# Nanobody variants against a Parvularcula DUF1318 protein

The target is a DUF1318 domain-containing protein from Parvularcula, possibly a single domain of it. Its site combines a largely hydrophobic strand near the N-terminus, the loop that follows, and a helical surface with both charged and nonpolar side chains.

Target sequence: MTFSRRLFGACAAILVTLGAAHAAPPIIEEAKANCVVGERIDGYLGIVDGAAANDALRREVRVINQQRSAAYDNLASKNGVTVAVAAKATAERVINGAPSGHCVQNESGEWIRVP

Starting nanobody (VHH, 124 residues): QVQLVESGGGLVQPGGSLRLSCAASGFTFSWYFMNWVRQPPGKGLEWVSGILDNGILTTYADSVEGRFTIIRDNDKKMVYLQMTSLKTEDTAVYYCARELRFDVITQQPKVGVEGQGTQVTVSS

The two are predicted to dock like this:
Amino acid sequence: MTFSRRLFGACAAILVTLGAAHAAPPIIEEAKANCVVGERIDGYLGIVDGAAANDALRREVRVINQQRSAAYDNLASKNGVTVAVAAKATAERVINGAPSGHCVQNESGEWIRVP
Amino acid sequence: QVQLVESGGGLVQPGGSLRLSCAASGFTFSWYFMNWVRQPPGKGLEWVSGILDNGILTTYADSVEGRFTIIRDNDKKMVYLQMTSLKTEDTAVYYCARELRFDVITQQPKVGVEGQGTQVTVSS
Repeated sequence: MTFSRRLFGACAAILVTLGAAHAAPPIIEEAKANCVVGERIDGYLGIVDGAAANDALRREVRVINQQRSAAYDNLASKNGVTVAVAAKATAERVINGAPSGHCVQNESGEWIRVP
Repeated sequence: QVQLVESGGGLVQPGGSLRLSCAASGFTFSWYFMNWVRQPPGKGLEWVSGILDNGILTTYADSVEGRFTIIRDNDKKMVYLQMTSLKTEDTAVYYCARELRFDVITQQPKVGVEGQGTQVTVSS
């Protein structure tokens, strides 16, 4: 159970980004900041229950989920686990680091806003 | 106070092996995903390997895959990096680090470097 583990970005840490960091399209970044799109517990982006999403946003979510699916195939193969296991384990990783104000699913599949 | 203490580095010949250790204290170790990063001489930090809190997934940079193995022991609050078939390009200061953020598409973390590191020198 790794729920609520985003604890302390305030230490004297040196951030390391290796290779090109993928910036999500602006439409996705805005949707995450407004809790229209969030992190599902199964490893994919989802439209938050009750949020309004237009067709452009839905297309971008599908594109990212296709990219994630490919990444999970590779991860699953290298670790000898199923795609579902790789995706769920990665979801826990991403959710644990999600910024304040973003929305994520808890273990029960309910959408919560990161405090 | 958070501490990560790396050890086990040294001088080895190409083809040799080393096992690095990282002792963690001052935080709830089992809550964090852990990574090894390294800094080659005159270069910036590069990511080496990562491991989830429960150990179910490990990830490796392409340059080390098949040669390095990351292991954690949550009871002892330790992370290890077993290195084999070492090459001169593996020469670097190695750090263990807590993961702060993760990019699913690139499989690259952002980490906080908090220890002194341990020097690995691979030279004939």

All structures and outcomes here are computed, not measured, and may be mistaken. Numbering runs sequentially along each chain rather than following an antibody scheme. Each candidate is made from, and compared with, the working design, meaning the best design so far.

## 1. Thr106→Val

Thr106→Val in the binder is predicted to be about on par with the working design. Threonine rests against target His22, whereas valine finds no lasting partner. That loop contact seems to contribute little, and Thr106 stays.

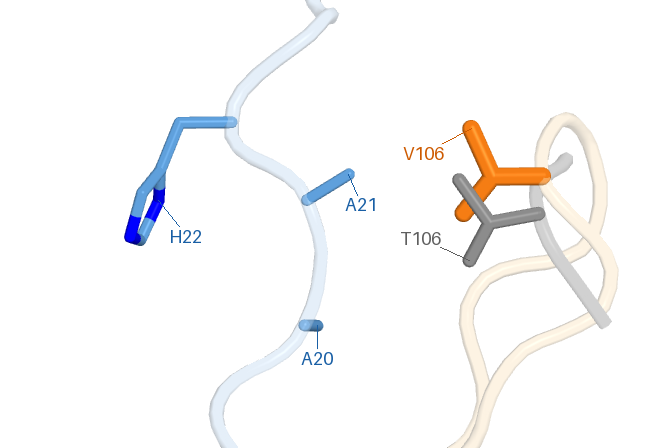
Thr106→Val near target Ala20, Ala21 and His22, with the old side chain gray, the new one orange and target residues blue. Each close-up shows one of several predicted models, with close polar atoms joined by dashes; the text counts only contacts that most of the models share.

## 2. Ile56→Phe

Versus the working design, the Ile56→Phe variant is modelled as a roughly equal binder. Isoleucine only grazes target Asn79, Val85 and Ala89, while the larger ring settles against Val81 and Val85. Binder Asp53 also no longer sits near the like-charged target Glu92. These apparent gains bring no clear benefit, so Ile56 stays.

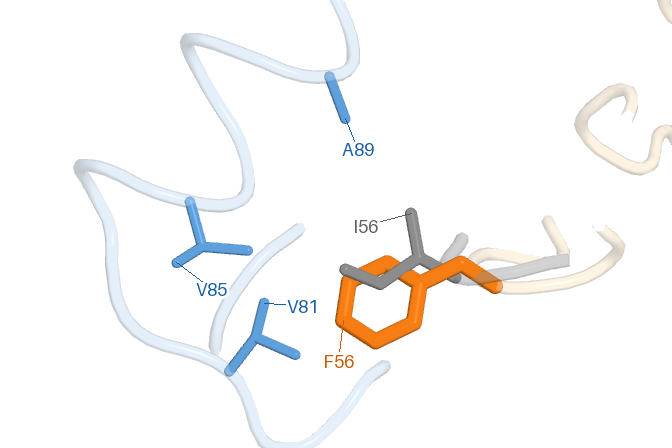
Ile56→Phe beside target Val81, Val85 and Ala89.

## 3. Val111→Glu

The Val111→Glu variant, set against the working design, is predicted to bind far more weakly. Val111 forms a backbone hydrogen bond with Val16 in the target strand, and the variant cannot be placed reliably on the target. Valine's β-branched side chain favors an extended backbone, so glutamate may weaken the strand pairing while also bringing charge to a nonpolar surface. Val111 stays.

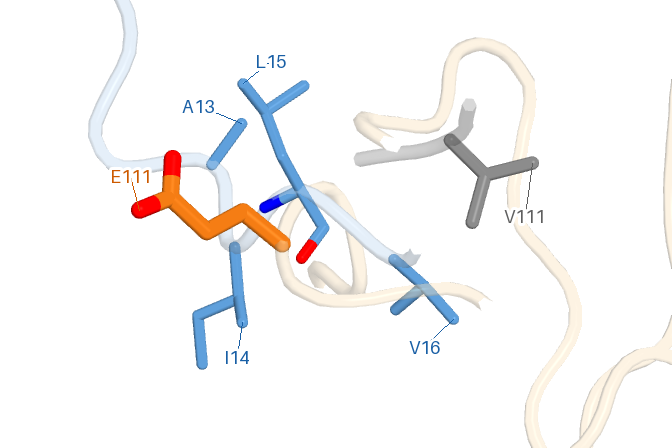
Val111→Glu laid onto the earlier design's pose, with target Ala13, Ile14, Leu15 and Val16.

## 4. Val113→Leu

Val113→Leu gives essentially no change in predicted binding. Valine brushes target Ala12, Ala13 and Ile14, and leucine brushes only Ala12. With such light contact there is probably little to lose. Val113 stays.

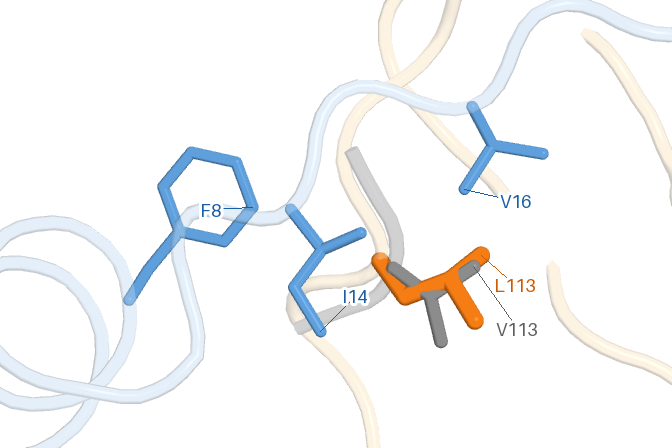
Val113→Leu with target Phe8, Ile14 and Val16.

## 5. Val111→Leu

Once Val111→Leu is introduced, the nanobody is expected to bind more weakly. The backbone pairing with target Val16 gives way to an uncertain binding arrangement. Leucine is hydrophobic but not β-branched, which suggests that shape or strand preference matters here beyond nonpolar character. Val111 stays.

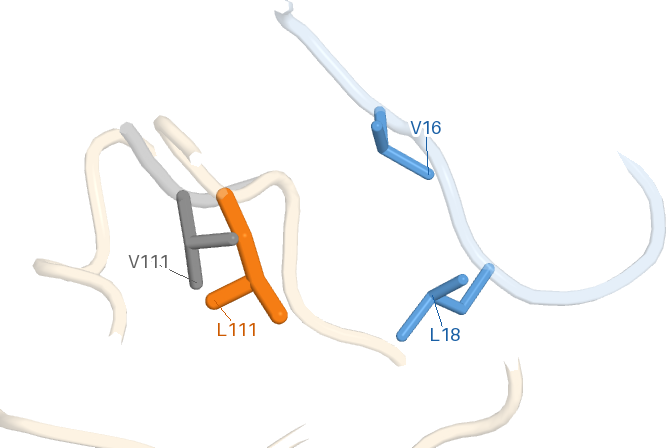
Val111→Leu near target Val16 and Leu18.

## 6. Ile105→Asp

Ile105→Asp is predicted to make a better binder than the working design. Isoleucine lies against target Gln67 and Arg68, whereas aspartate forms salt bridges with Lys32 and Arg68. The binder shifts, and its Val104 gains contact with target Val94. A carboxylate likely suits this basic patch better than a hydrocarbon does. Asp105 is carried forward.

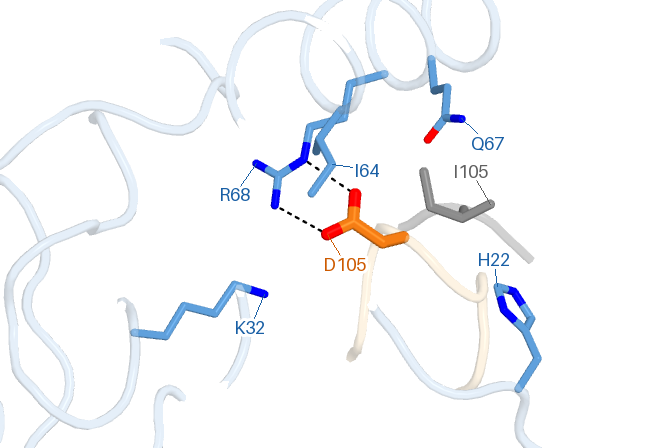
Ile105→Asp among target His22, Lys32, Ile64, Gln67 and Arg68.

## 7. Phe102→Leu

Versus the working design, the Phe102→Leu variant is computed to be much the weaker binder. Phenylalanine lies against target Arg93, and with leucine no dependable complex emerges. A flat aromatic ring can offer arginine broad packing and cation–π attraction, which leucine probably cannot replace. Phe102 stays.

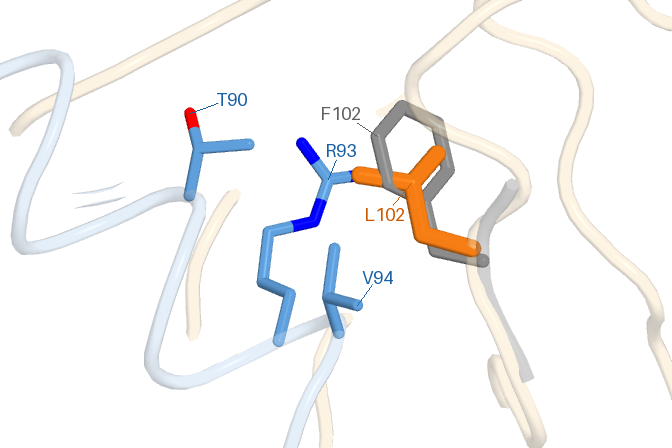
Phe102→Leu beside target Thr90, Arg93 and Val94.

## 8. Thr58→Ala + Val111→Asn

The Thr58→Ala + Val111→Asn variant is predicted to bind far more weakly than the working design. Alanine keeps the backbone hydrogen bond to target Asn79 but loses the one from threonine's side chain. Val111, which in this working design only skims target Ile14, becomes an asparagine skimming Ile14 and Leu15, and the binder shifts. Either the missing hydroxyl or a polar residue with poor strand preference could be responsible. Neither replacement is kept.

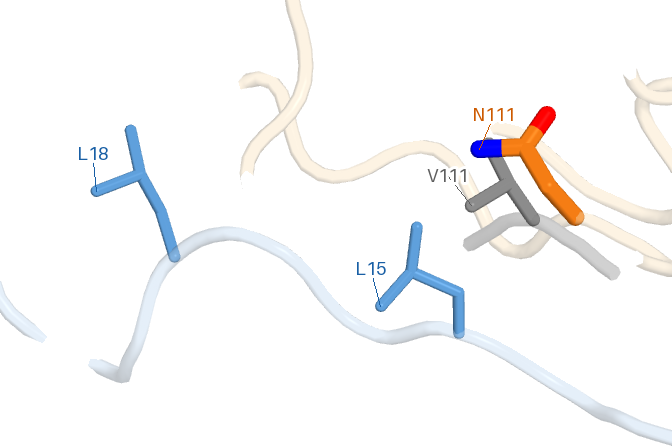
Val111→Asn near target Leu15 and Leu18.

## 9. Thr106→Tyr

Thr106→Tyr leaves modelled binding about the same. Tyrosine keeps the contact with target His22 and extends to Ala24, while a shift brings binder Leu45 against target Val16. Adding contact on this loop seems to matter as little as removing it. Thr106 stays.

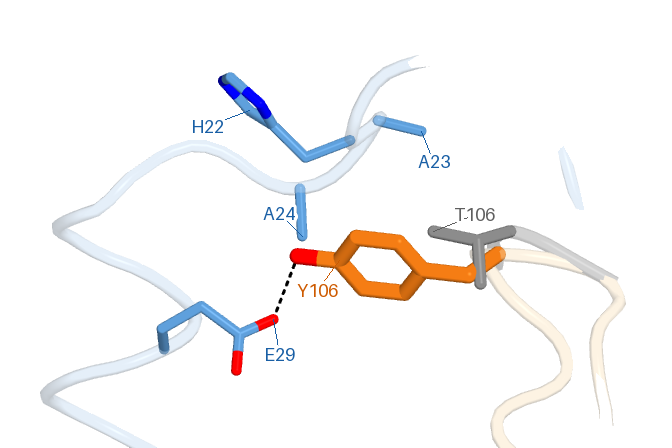
Thr106→Tyr with target His22, Ala23, Ala24 and Glu29.

## 10. Lys110→Glu

Once Lys110→Glu is introduced, predicted binding is neither clearly tighter nor weaker. Lysine only just reaches target Leu15, glutamate sits more fully against it, and binder Gln108 gains contact with target Leu18. Neither side chain forms a salt bridge with the target, which may explain why charge reversal is tolerated. The replacement is not kept.

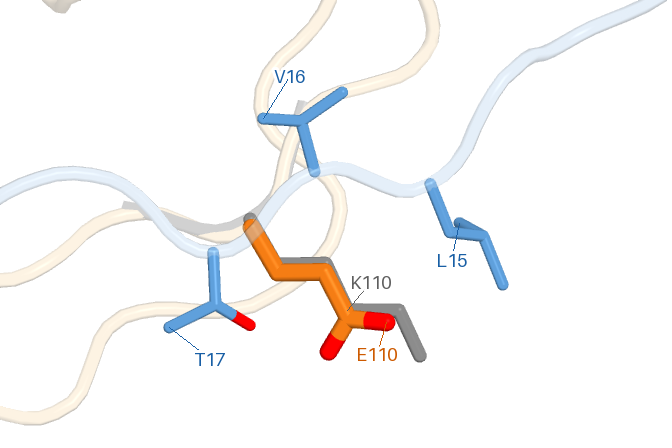
Lys110→Glu beside target Leu15, Val16 and Thr17.

## 11. Leu100→Gly + Asp105→Ile

Leu100→Gly + Asp105→Ile is predicted to make a far poorer binder than the working design. Leu100 lightly touches target Gly97 and Asp105 bridges to target Lys32 and Arg68, but the variant has no trustworthy placement. Losing the salt bridges probably hurts. Since the starting design docks with Ile105, glycine may add to the damage by loosening the binder's long CDR3 loop. Both replacements are dropped.

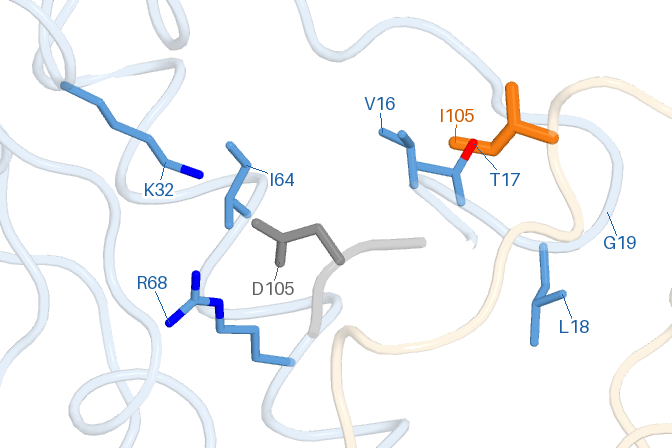
Asp105→Ile laid onto the earlier design's pose, with target residues including Lys32, Ile64 and Arg68.

## 12. Leu57→Ile + Pro109→Ile

Versus the working design, the Leu57→Ile + Pro109→Ile variant is expected to be far weaker. Leu57 nestles against target Leu75, Asn79 and Ala89, while Pro109 has no consistent partner. The variant's complex is too uncertain to read. Moving the branch point at 57 may spoil the fit, or replacing proline may alter the loop, and the pair does not separate these effects. Neither replacement is kept.

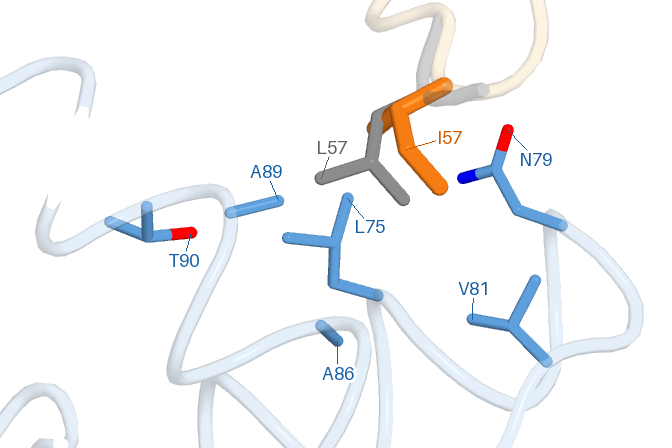
Leu57→Ile laid onto the earlier design's pose, with target residues including Leu75, Asn79, Val81 and Ala89.

## 13. Arg101→Ala

The Arg101→Ala variant, set against the working design, is modelled as a roughly equivalent binder. Arginine contacts target Gly97 and Pro99, and alanine retains only Gly97. The long charged side chain appears dispensable in this setting, but with no gain from removing it, Arg101 stays.

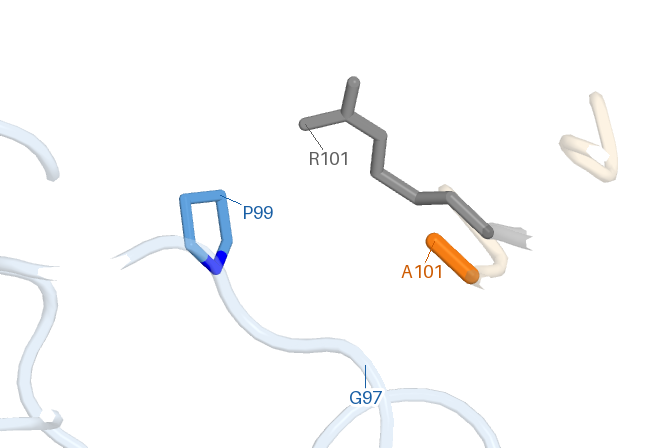
Arg101→Ala near target Gly97 and Pro99.

## 14. Leu52→Tyr

Leu52→Tyr gives a far better predicted binder. Leucine contacts target Ala89 and Arg93. Tyrosine keeps both, adds Leu75 and Thr90, and hydrogen bonds to Thr90 and Arg93. Its ring likely fills more of this helical surface while its hydroxyl satisfies polar groups.

The binder also shifts. Its Leu45 meets target Val16, its Leu57 meets target Ala86, and its Pro109 forms a backbone hydrogen bond with target Leu18. Binder Glu65 and Glu99 lose their packing against target Lys78 and Arg93, respectively. Tyr52 is carried forward.

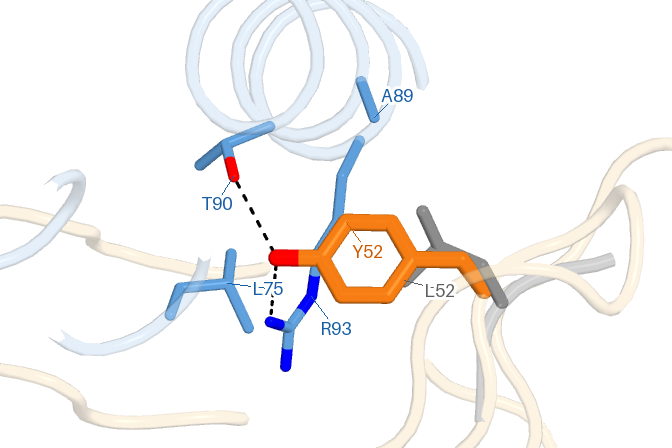
Leu52→Tyr among target Leu75, Ala89, Thr90 and Arg93.

## 15. Phe33→Ser + Tyr52→Asp

Once Phe33→Ser + Tyr52→Asp is introduced, the binder is predicted to become weaker. Phe33 rests on target Arg93, which serine scarcely reaches. Aspartate loses tyrosine's packing and hydrogen bonds, leaving a glancing contact with target Ala89, although binder Glu99 regains packing against target Arg93. Losing tyrosine is a plausible cause, but serine's share is not isolated. Neither replacement is kept.

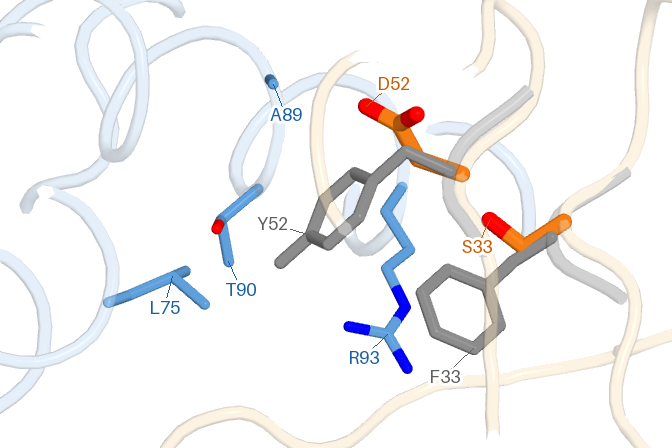
Phe33→Ser + Tyr52→Asp with target Leu75, Ala89, Thr90 and Arg93.

## 16. Pro109→Val

Pro109→Val in the binder is predicted to improve on the working design. Both residues lie against target Leu18, but the backbone hydrogen bond moves from Leu18 to Val16, and binder Gln107 takes over the pairing with Leu18. Valine has the backbone NH that proline lacks and favors an extended chain, so it probably pairs better with the target strand.

As the binder shifts, its Leu45 moves from target Val16 to Ile14 and its Thr106 reaches target Ala24. Binder Val104 loses target Tyr72, and binder Gln108 loses target Thr17. Val109 is carried forward.

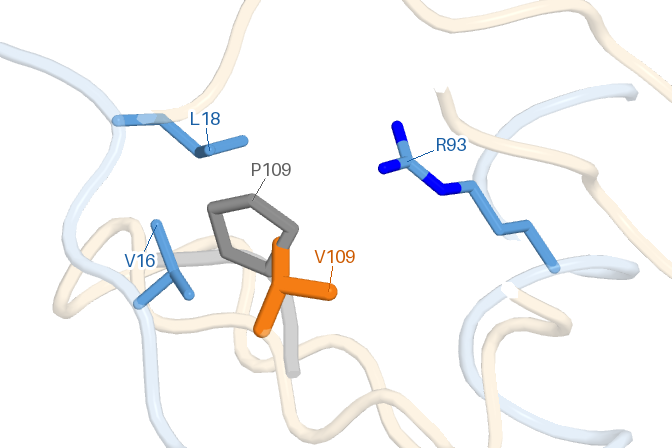
Pro109→Val with target Val16, Leu18 and Arg93.

## 17. Phe33→Ala + Lys110→Ile

Versus the working design, the Phe33→Ala + Lys110→Ile variant is computed to be the stronger binder. Both positions keep their target partners, Arg93 for position 33 and Ala13 for position 110. Binder Glu99 gains packing against target Arg93, binder Arg101 hydrogen bonds to the backbone of target Gly97, and binder Leu57 trades target Ala86 for Val81. Binder Phe102 and Val111 lose packing against target Thr90 and Ile14, respectively.

Alanine may free room around Arg93, and β-branched isoleucine may steady the binder's strand, but neither can be credited alone. Both are carried forward.

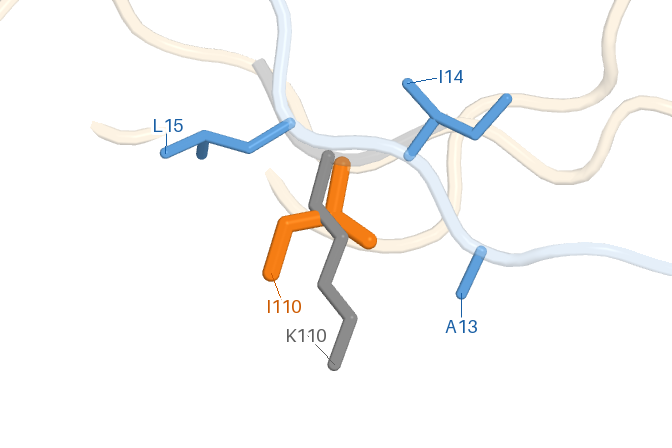
Lys110→Ile beside target Ala13, Ile14 and Leu15.

## The resulting design

Candidate 17 is the best overall, combining Phe33→Ala + Leu52→Tyr + Ile105→Asp + Pro109→Val + Lys110→Ile. It is predicted to bind far better than the starting design, and its interface is modelled with confidence.

Final sequence: QVQLVESGGGLVQPGGSLRLSCAASGFTFSWYAMNWVRQPPGKGLEWVSGIYDNGILTTYADSVEGRFTIIRDNDKKMVYLQMTSLKTEDTAVYYCARELRFDVDTQQVIVGVEGQGTQVTVSS

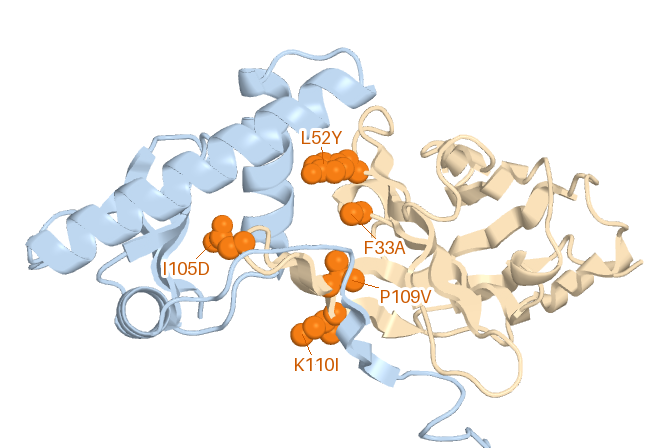
The whole final complex, with the target pale blue, the binder pale orange and side chains that differ from the start as orange spheres.

## What this target wants from a binder

Along the target strand, the predictions favor an extended binder segment. Binder Gln107, Val109, Val111 and Val113 form backbone hydrogen bonds with target Leu18, Val16, Ile14 and Ala12, respectively, while binder Leu45 and Trp47 cover nearby hydrophobic side chains. Nonpolar β-branched residues suit positions 109 to 111, although the evidence for Ile110 comes from a paired replacement.

On the helices, the predictions favor binder aromatics around target Arg93: tyrosine at 52 for packing and hydrogen bonds, and phenylalanine at 102. They also favor aspartate at 105, facing target Lys32 and Arg68. Binder Leu57 and Thr58 are worth retaining near target Asn79, and alanine is acceptable at 33, though these positions are tested only in pairs. The single replacements tried at binder positions 56, 101, 106 and 113 make little predicted difference.

The predictions argue against glutamate or leucine at binder position 111, proline at 109, leucine in place of the aromatics at 52 and 102, and isoleucine at 105 facing the target's basic patch.